# Mutations in a minibinder against a Sphingomonas head-tail connector protein

Target, the head-tail connector protein from Sphingomonas: MTELVALSDIKNDLGLDPGATDQDARIKRLIKAARRSVEKRIGYSVVGDEPTIPVDDIDVVRQAICLIVATWFALPEGVSVDGRAGSAELPLGVSWLLDPVAKWAED

Starting minibinder: SINSTAIILKYMIKKLKEEIKENPKLKPKLEPLIKELESLLEELKKAKSEEEKNKIFISIVQIIVQLEQIIEEAESQ

Here is the predicted structure of the unmutated complex.
Amino acid sequence: MTELVALSDIKNDLGLDPGATDQDARIKRLIKAARRSVEKRIGYSVVGDEPTIPVDDIDVVRQAICLIVATWFALPEGVSVDGRAGSAELPLGVSWLLDPVAKWAED
Amino acid sequence: SINSTAIILKYMIKKLKEEIKENPKLKPKLEPLIKELESLLEELKKAKSEEEKNKIFISIVQIIVQLEQIIEEAESQ
């Protein structure tokens, strides 16, 4: 199963050397965790054979995942989510990024 | 994409203004972030190179980190 956001996308966004692999495993875990947390938060799936996310929202969700991963990467490693099943406890500021695309959004 | 990032920035600005209304004591800490986000939104419209876009992305991340710290401090008080 291919993630919506690739490892190389995150490294490029952060300005990391593509050849420096010492953070790759951590970033991969963060991508998976962010995707799972986002799917839980918005009520849609974004990966797999038949993702349920509306087509018009894919780009916004991709960008939100990138920002969530980068934000978690900037935090001390002992504080961030690192590959566990999606966390319901996204920080408030991070969870705001997802409000526009949530399935049960009030607008 | 540039449009997706702009949508996110506009929404963050809206939510920060709402947060100030609900917690007016946060205004001195949150209003500078709003101004930075508004500036980044204008810079995003002009960005041409990947380097310019990367700088904008990193700036947004730094603002989000600052926001998390402000909210955490407010909740612990």

All structures and binding changes described here were predicted by computation, and none was observed experimentally.

## N54R+L67I

Predicted affinity rose with N54R+L67I, which became the current lead. In binder helix 3, Asn54 had only grazed target Asn12 and Asp13. The longer Arg54 hydrogen-bonded to the side chain and backbone of Asn12 and lay against Asp13 and Gly15. Binder Ile67 met target Trp96, as the leucine had. The arginine seemed the likelier contributor, although neither mutation was tested alone.

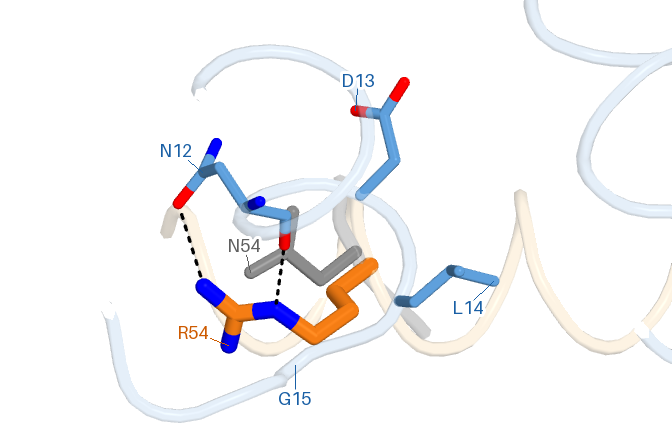
N54R beside target Asn12, Asp13, Leu14 and Gly15, with the old side chain gray, the new one orange and target residues blue. Only one of the repeated predictions is pictured each time, with dashes for its possible hydrogen bonds; only those that persist from model to model count as bonds in the text.

## K15L+I64L

K15L+I64L was predicted to diminish binding sharply, and no reliable complex emerged. Lys15, in binder helix 1, had rested on target Trp96 and formed a salt bridge with Asp99, which leucine cannot do. Binder Ile64 had fitted against target Leu67, Thr71 and Val94. Either the missing charge or the altered branching could have been responsible.

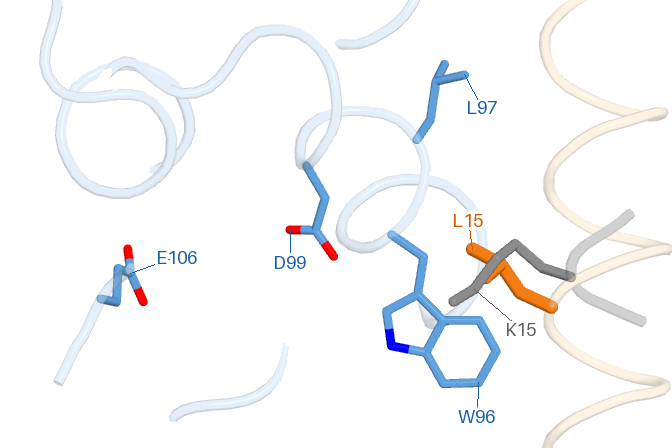
K15L near target Trp96, Leu97 and Asp99.

## E68I

E68I left predicted affinity about the same and was not kept. Binder Glu68 had contacted target Pro91 and hydrogen-bonded to the Gly93 backbone, whereas isoleucine simply lay against Gly93. Elsewhere, binder Ser1 and Ser4 gained hydrogen bonds to target Asp59, while Tyr11 and Arg54 lost some packing. The glutamate's hydrogen bond appeared dispensable, or its loss was offset.

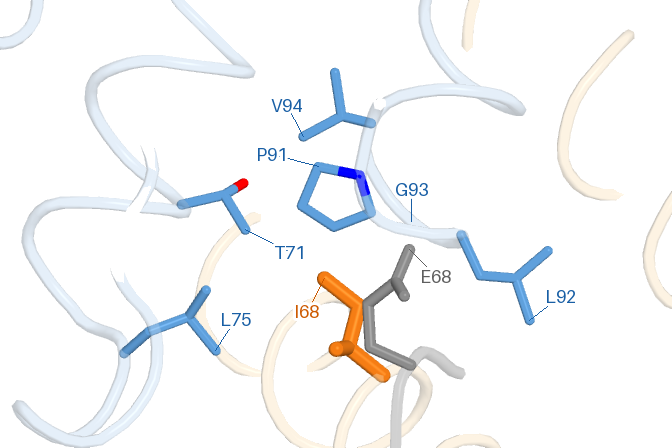
E68I with target Pro91, Leu92, Gly93 and Val94.

## L16F+E68P+E72H

A large predicted loss followed L16F+E68P+E72H. Binder Phe16 stayed on target Trp96, and position 72 had no persistent contact before or after. Pro68 gave up the glutamate's contacts, while binder Ile60 and Ile64 parted from target Leu67 and Thr71, respectively. Proline lacks the amide hydrogen needed within a helix and may have distorted helix 3, though its effect was not isolated.

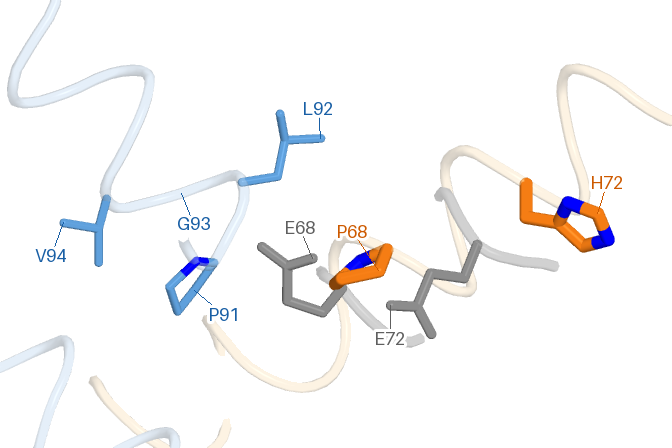
E68P and E72H near target Pro91 through Val94.

## K15R

K15R was predicted to boost binding and joined N54R+L67I in the current lead. Like lysine, binder Arg15 lay on target Trp96 and paired with Asp99. Its flat guanidinium group may have been better suited to covering an aromatic ring while reaching a carboxylate. Nearby, binder Ile7 gained contact with target Pro100, and Met12 replaced Tyr11 against Trp96.

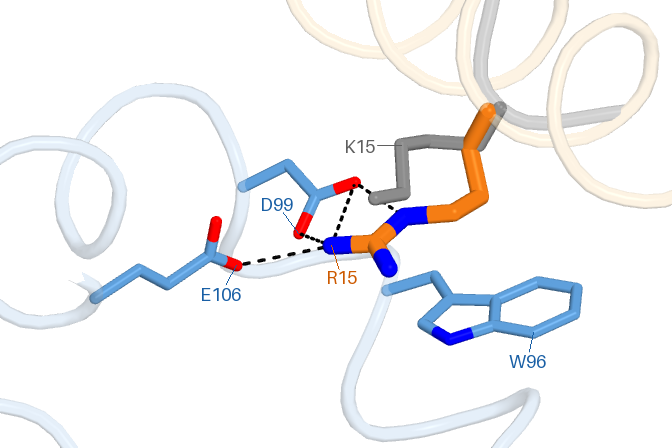
K15R with target Trp96, Asp99 and Glu106.

## F57W

With F57W, predicted affinity fell steeply. Binder Phe57 had nestled among target Asp13, Cys66, Leu67 and Ala70. Tryptophan did not reach Ala70, and farther along the helix, binder Ile64 and Ile67 lost contact with target Leu97 and Trp96, respectively. The larger ring probably fitted this site poorly and shifted helix 3.

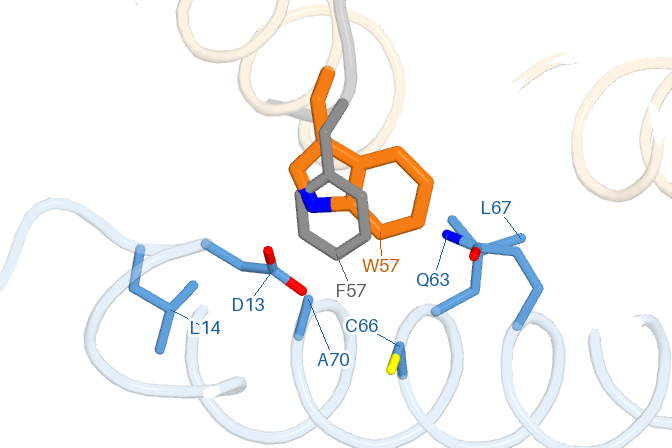
F57W among target Asp13, Cys66, Leu67 and Ala70.

## R15H+E19P

R15H+E19P produced a large predicted loss. Both new binder residues still touched target Trp96, but the shorter, mostly neutral His15 made no salt bridge to Asp99. Binder Ser1, Ile7 and Tyr11 also lost contacts. The broken ion pair and a proline in helix 1 were both plausible causes.

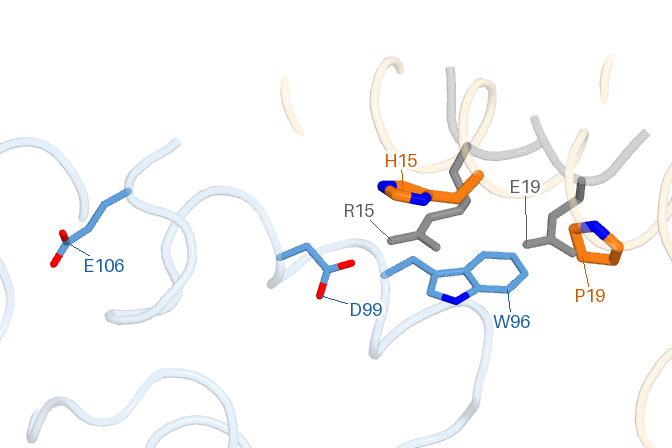
R15H and E19P near target Trp96 and Asp99.

## I8W+E68L

Binding was predicted to be much weaker with I8W+E68L. Binder Ile8 had sat among target Val60, Gln63, Ala64, Leu67 and Leu97. Trp8 left the first two, reaching Pro100 and the Leu97 backbone instead, and neighboring contacts rearranged as though its bulk had displaced helix 1. Binder Leu68 traded Pro91 packing and backbone hydrogen bonds for contact with target Gly93 and Trp96. Since isoleucine had been tolerated at 68, the tryptophan was the stronger suspect.

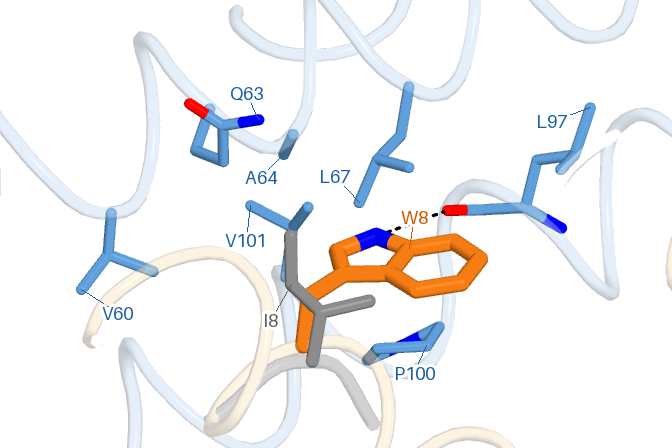
I8W among target Val60, Gln63, Leu67, Leu97 and Pro100.

## I71Y

I71Y made little difference to predicted affinity, and the current lead was retained. Binder Tyr71 covered the same target residues as isoleucine, Leu92 and Trp96, suggesting room for a ring but little benefit from it alone. Binder Ile58 gained contact with target Leu14, while Ile8 and Met12 each lost some packing.

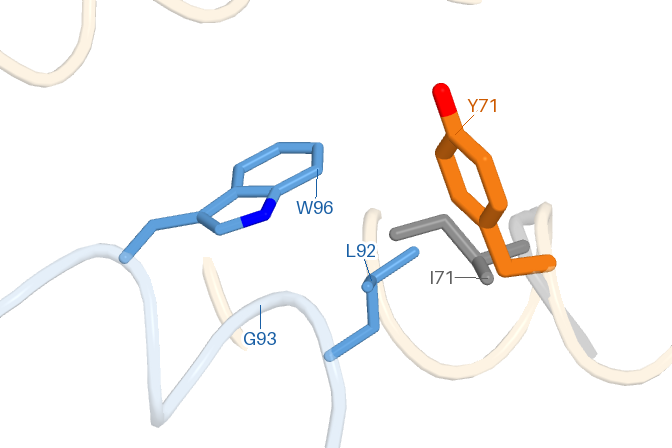
I71Y beside target Leu92, Gly93 and Trp96.

## M12P+I60K

Predicted affinity dropped sharply for M12P+I60K, which yielded no dependable binding arrangement. Binder Met12 had covered target Trp96 and Leu97, and binder Ile60 had packed against target Leu67. The design put a proline into helix 1 and a charge against a hydrophobic surface, either of which could have disrupted the interface.

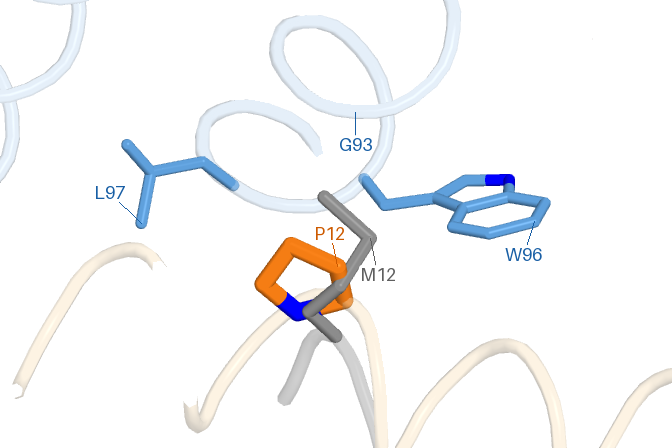
M12P near target Gly93, Trp96 and Leu97.

## I58Y+E68M

I58Y+E68M was roughly neutral for predicted binding and was set aside. Binder Ile58 had only brushed target Asp13 and Leu14, and tyrosine found no lasting partner. Binder Met68 lay against target Leu75, Pro91 and Val94, without the glutamate's hydrogen bonds to the Gly93 and Val94 backbone. Nonpolar packing may have compensated for those bonds.

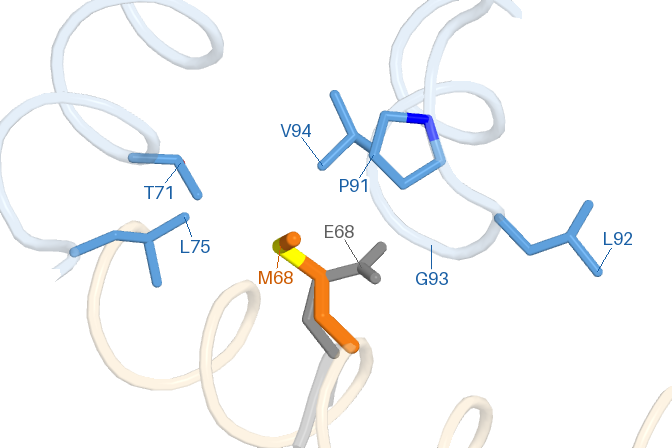
E68M with target Leu75, Pro91, Gly93 and Val94.

## N3E+S4I+I71Y

No clear predicted change came from N3E+S4I+I71Y, so it was not carried forward. Binder position 3 stayed clear of the target. Ile4 packed against target Asp59, Val60 and Gln63 but lacked the serine's hydrogen bond to the Asp59 backbone, and binder Ser1 and Thr5 lost theirs to Gln63. Tyr71 again met target Leu92 and Trp96. Added packing apparently balanced the lost polar contacts.

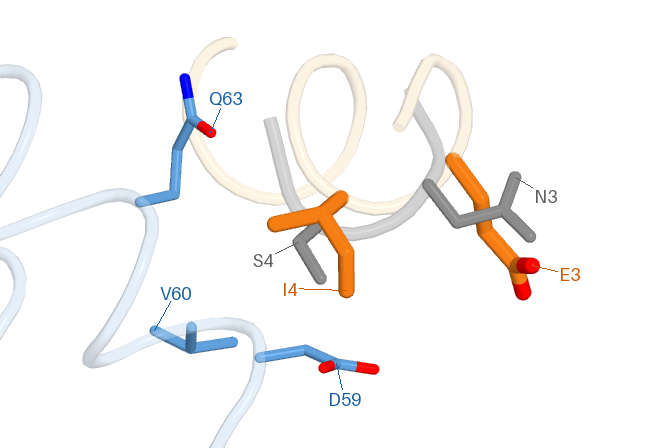
S4I and N3E near target Asp59, Val60 and Gln63.

## Y11R+E68D

Y11R+E68D was predicted to diminish binding. Binder Tyr11 had rested on target Asp99 and Pro100, and arginine kept Pro100 while hydrogen-bonding to the Leu97 backbone. The shorter binder Asp68 bonded to the backbone of target Leu92 instead of Gly93 and Val94. The salt bridge from binder Arg15 to Asp99 also disappeared, which may have mattered, but the loss could not be assigned to either mutation.

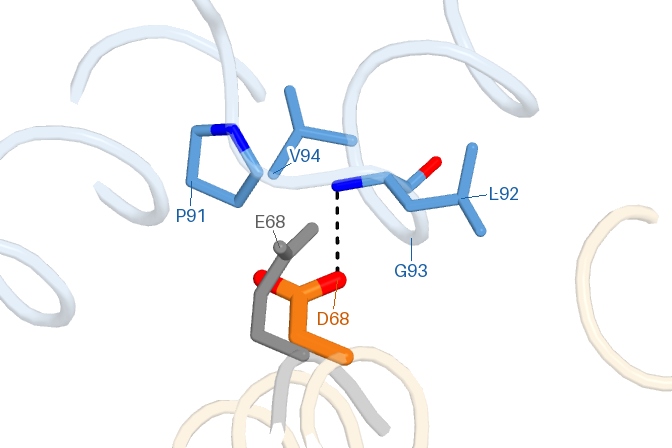
E68D beside target Pro91, Leu92, Gly93 and Val94.

## T5Q+F57P+I67F

T5Q+F57P+I67F brought a large predicted loss, leaving the binder without a credible docked position. Binder Thr5 had hydrogen-bonded to target Gln63, and Ile67 had touched target Trp96. Proline at 57 removed the ring that had lain against target Cys66, Leu67 and Ala70, and probably strained helix 3. It was the most obvious liability, though the other mutations may have contributed.

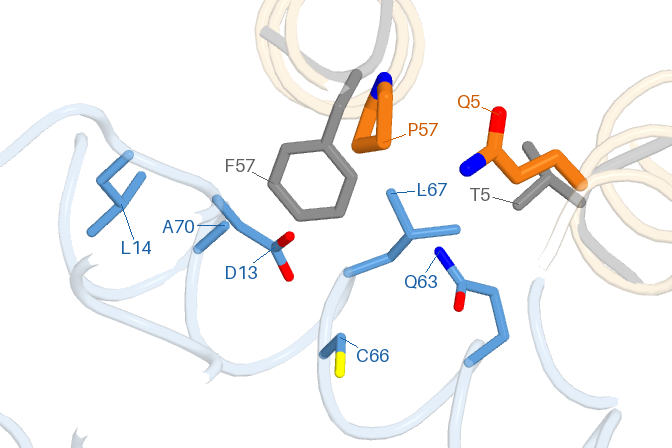
F57P and T5Q, laid onto the earlier design's pose, near target Gln63, Cys66, Leu67 and Ala70.

## S4I+Y11R+I71Y

S4I+Y11R+I71Y gave a predicted gain and became the current lead. Binder Arg11 hydrogen-bonded to the target Leu97 backbone and packed against Leu97 and Pro100, this time with the Arg15 salt bridge intact. Ile4 and Tyr71 made the same contacts as before, and the Ser1 and Thr5 bonds to target Gln63 were again lost. Binder Ile64 gained target Pro91 and Val94, while Glu68 bonded to the Leu92 backbone. Each mutation had already appeared in a design with no predicted gain, so the benefit seemed to depend on the combination.

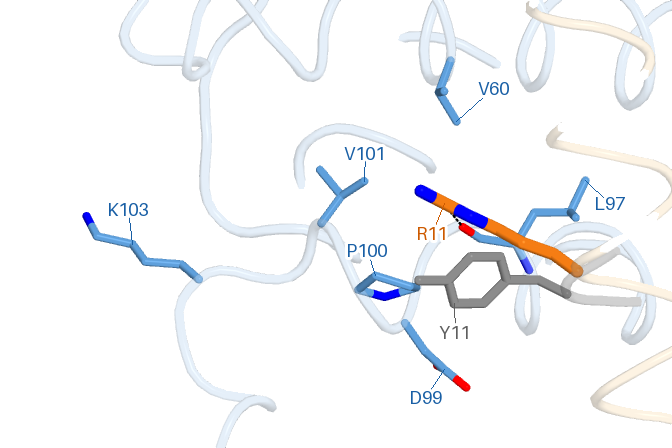
Y11R with target Leu97, Asp99, Pro100 and Val101.

## L16S+R54K+F57I

Predicted affinity fell heavily with L16S+R54K+F57I, and no trustworthy complex was obtained. Serine offered less surface than binder Leu16 had presented to target Trp96. Lysine had fewer hydrogen-bond donors than Arg54 for target Asn12, and isoleucine lacked the broad ring of Phe57. Three anchoring points changed together, so their separate costs were unknown.

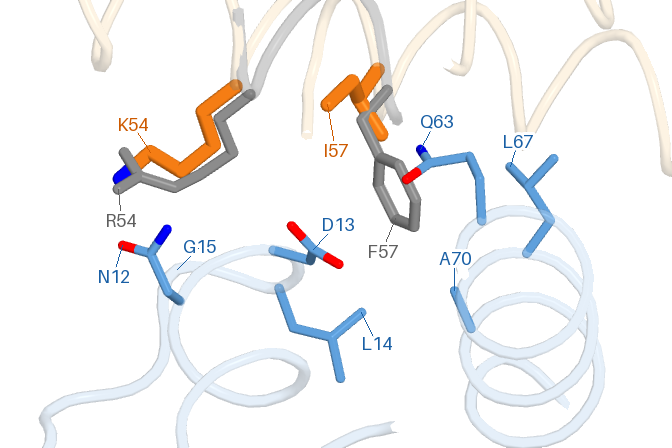
R54K and F57I, laid onto the earlier design's pose, near target Asn12, Asp13, Leu67 and Ala70.

## E19K+I58L

Predicted binding held about steady with E19K+I58L, and the current lead stood. Binder Lys19 touched target Trp96 as glutamate had, suggesting that the sign of the charge mattered little there. Binder Leu58, like isoleucine, only skimmed target Asp13 and Leu14.

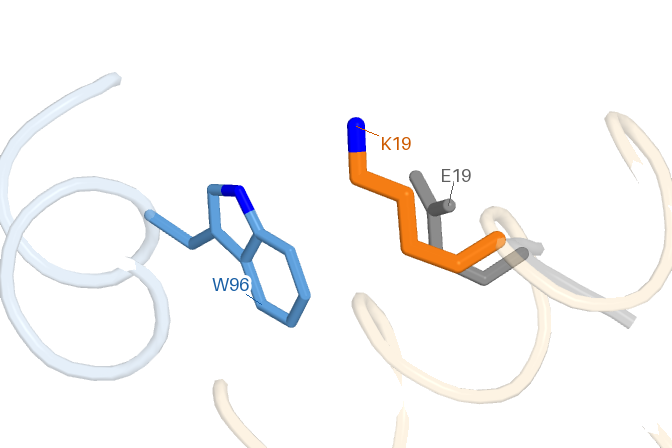
E19K beside target Trp96.

## I58V+I60L+V61I

I58V+I60L+V61I was predicted to diminish binding greatly. Binder Val58 lost its marginal contacts, and Leu60 remained on target Leu67. Binder Ile61 kept target Ala70 but exchanged Thr71 for Leu67, while Ile64 lost target Pro91. These modest shifts did not readily explain so large an effect, although the closely packed middle of helix 3 may have been sensitive to side-chain shape.

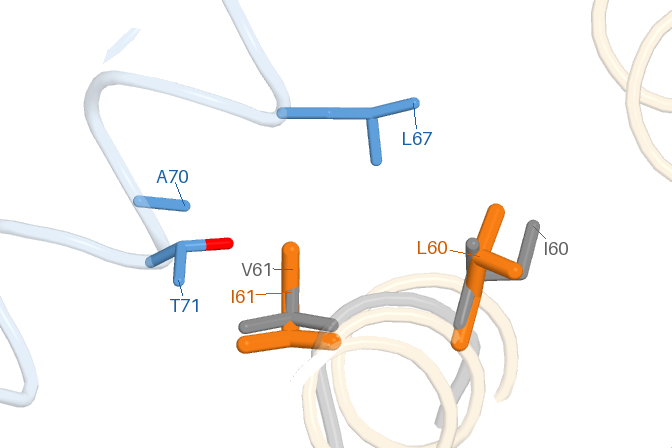
V61I and I60L with target Leu67, Ala70 and Thr71.

## I64E

I64E caused a steep fall in predicted affinity. Binder Ile64 had packed against target Leu67, Pro91 and Val94. Glutamate left Leu67, touched Thr71 and hydrogen-bonded to the backbone of Leu92, Gly93 and Val94. Those new bonds probably could not repay the lost hydrophobic packing and the cost of stripping water from a carboxylate.

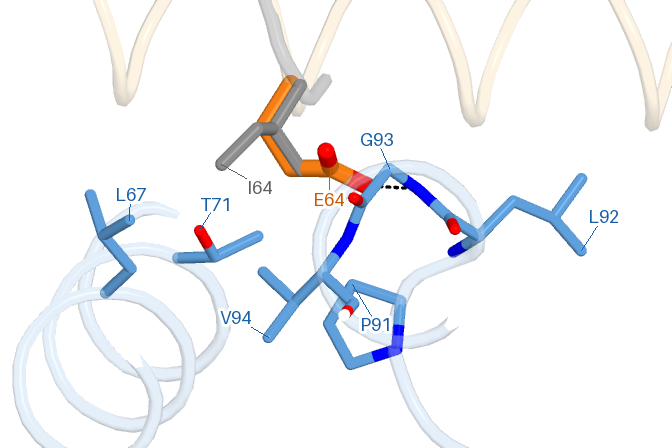
I64E among target Leu67, Thr71 and Pro91 through Val94.

## Final design

The best design carried S4I+Y11R+K15R+N54R+L67I+I71Y. Its predicted binding was much stronger than that of the starting minibinder, and its interface was modelled with confidence.

Final sequence: SINITAIILKRMIKRLKEEIKENPKLKPKLEPLIKELESLLEELKKAKSEEEKRKIFISIVQIIVQIEQIYEEAESQ

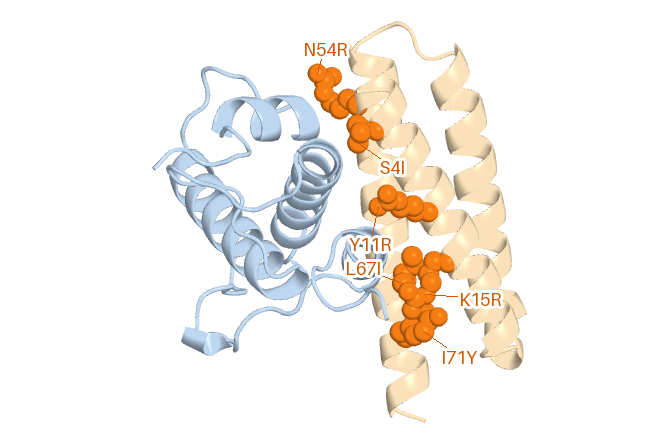
The final complex, with the target pale blue, the binder pale orange and side chains that differ from the start shown as orange spheres.

## What the predictions favored

The predictions favored a close-fitting hydrophobic center, contributed by binder helices 1 and 3, over target Leu67, Ala70, Val94 and Leu97. On the binder, this meant phenylalanine at 57, isoleucine at 8, 60 and 64, valine at 61 and methionine at 12. Binder Leu16, Ile67 and Tyr71 extended the cover to target Trp96, and Ile4 covered target Val60.

Around that center, the predictions favored arginines that combined packing with polar bonds. Binder Arg15 spanned target Trp96 and Asp99, Arg54 engaged target Asn12, and Arg11 reached the target Leu97 backbone. Only K15R gave a predicted gain as a single mutation, and Arg11 appeared in an improved design only alongside Ile4 and Tyr71. Binder positions 19, 58 and 68 accepted some substitutions with little predicted change.

The predictions argued against tryptophan at binder position 57 and probably at 8, charge in the hydrophobic center, and loss of the salt bridge to target Asp99. Every design with a proline introduced into a helix had a large predicted loss, although each carried other mutations too. Even conservative swaps around binder positions 60 to 64 accompanied large predicted losses, and extra hydrogen bonds did not make up for a charged residue at 64.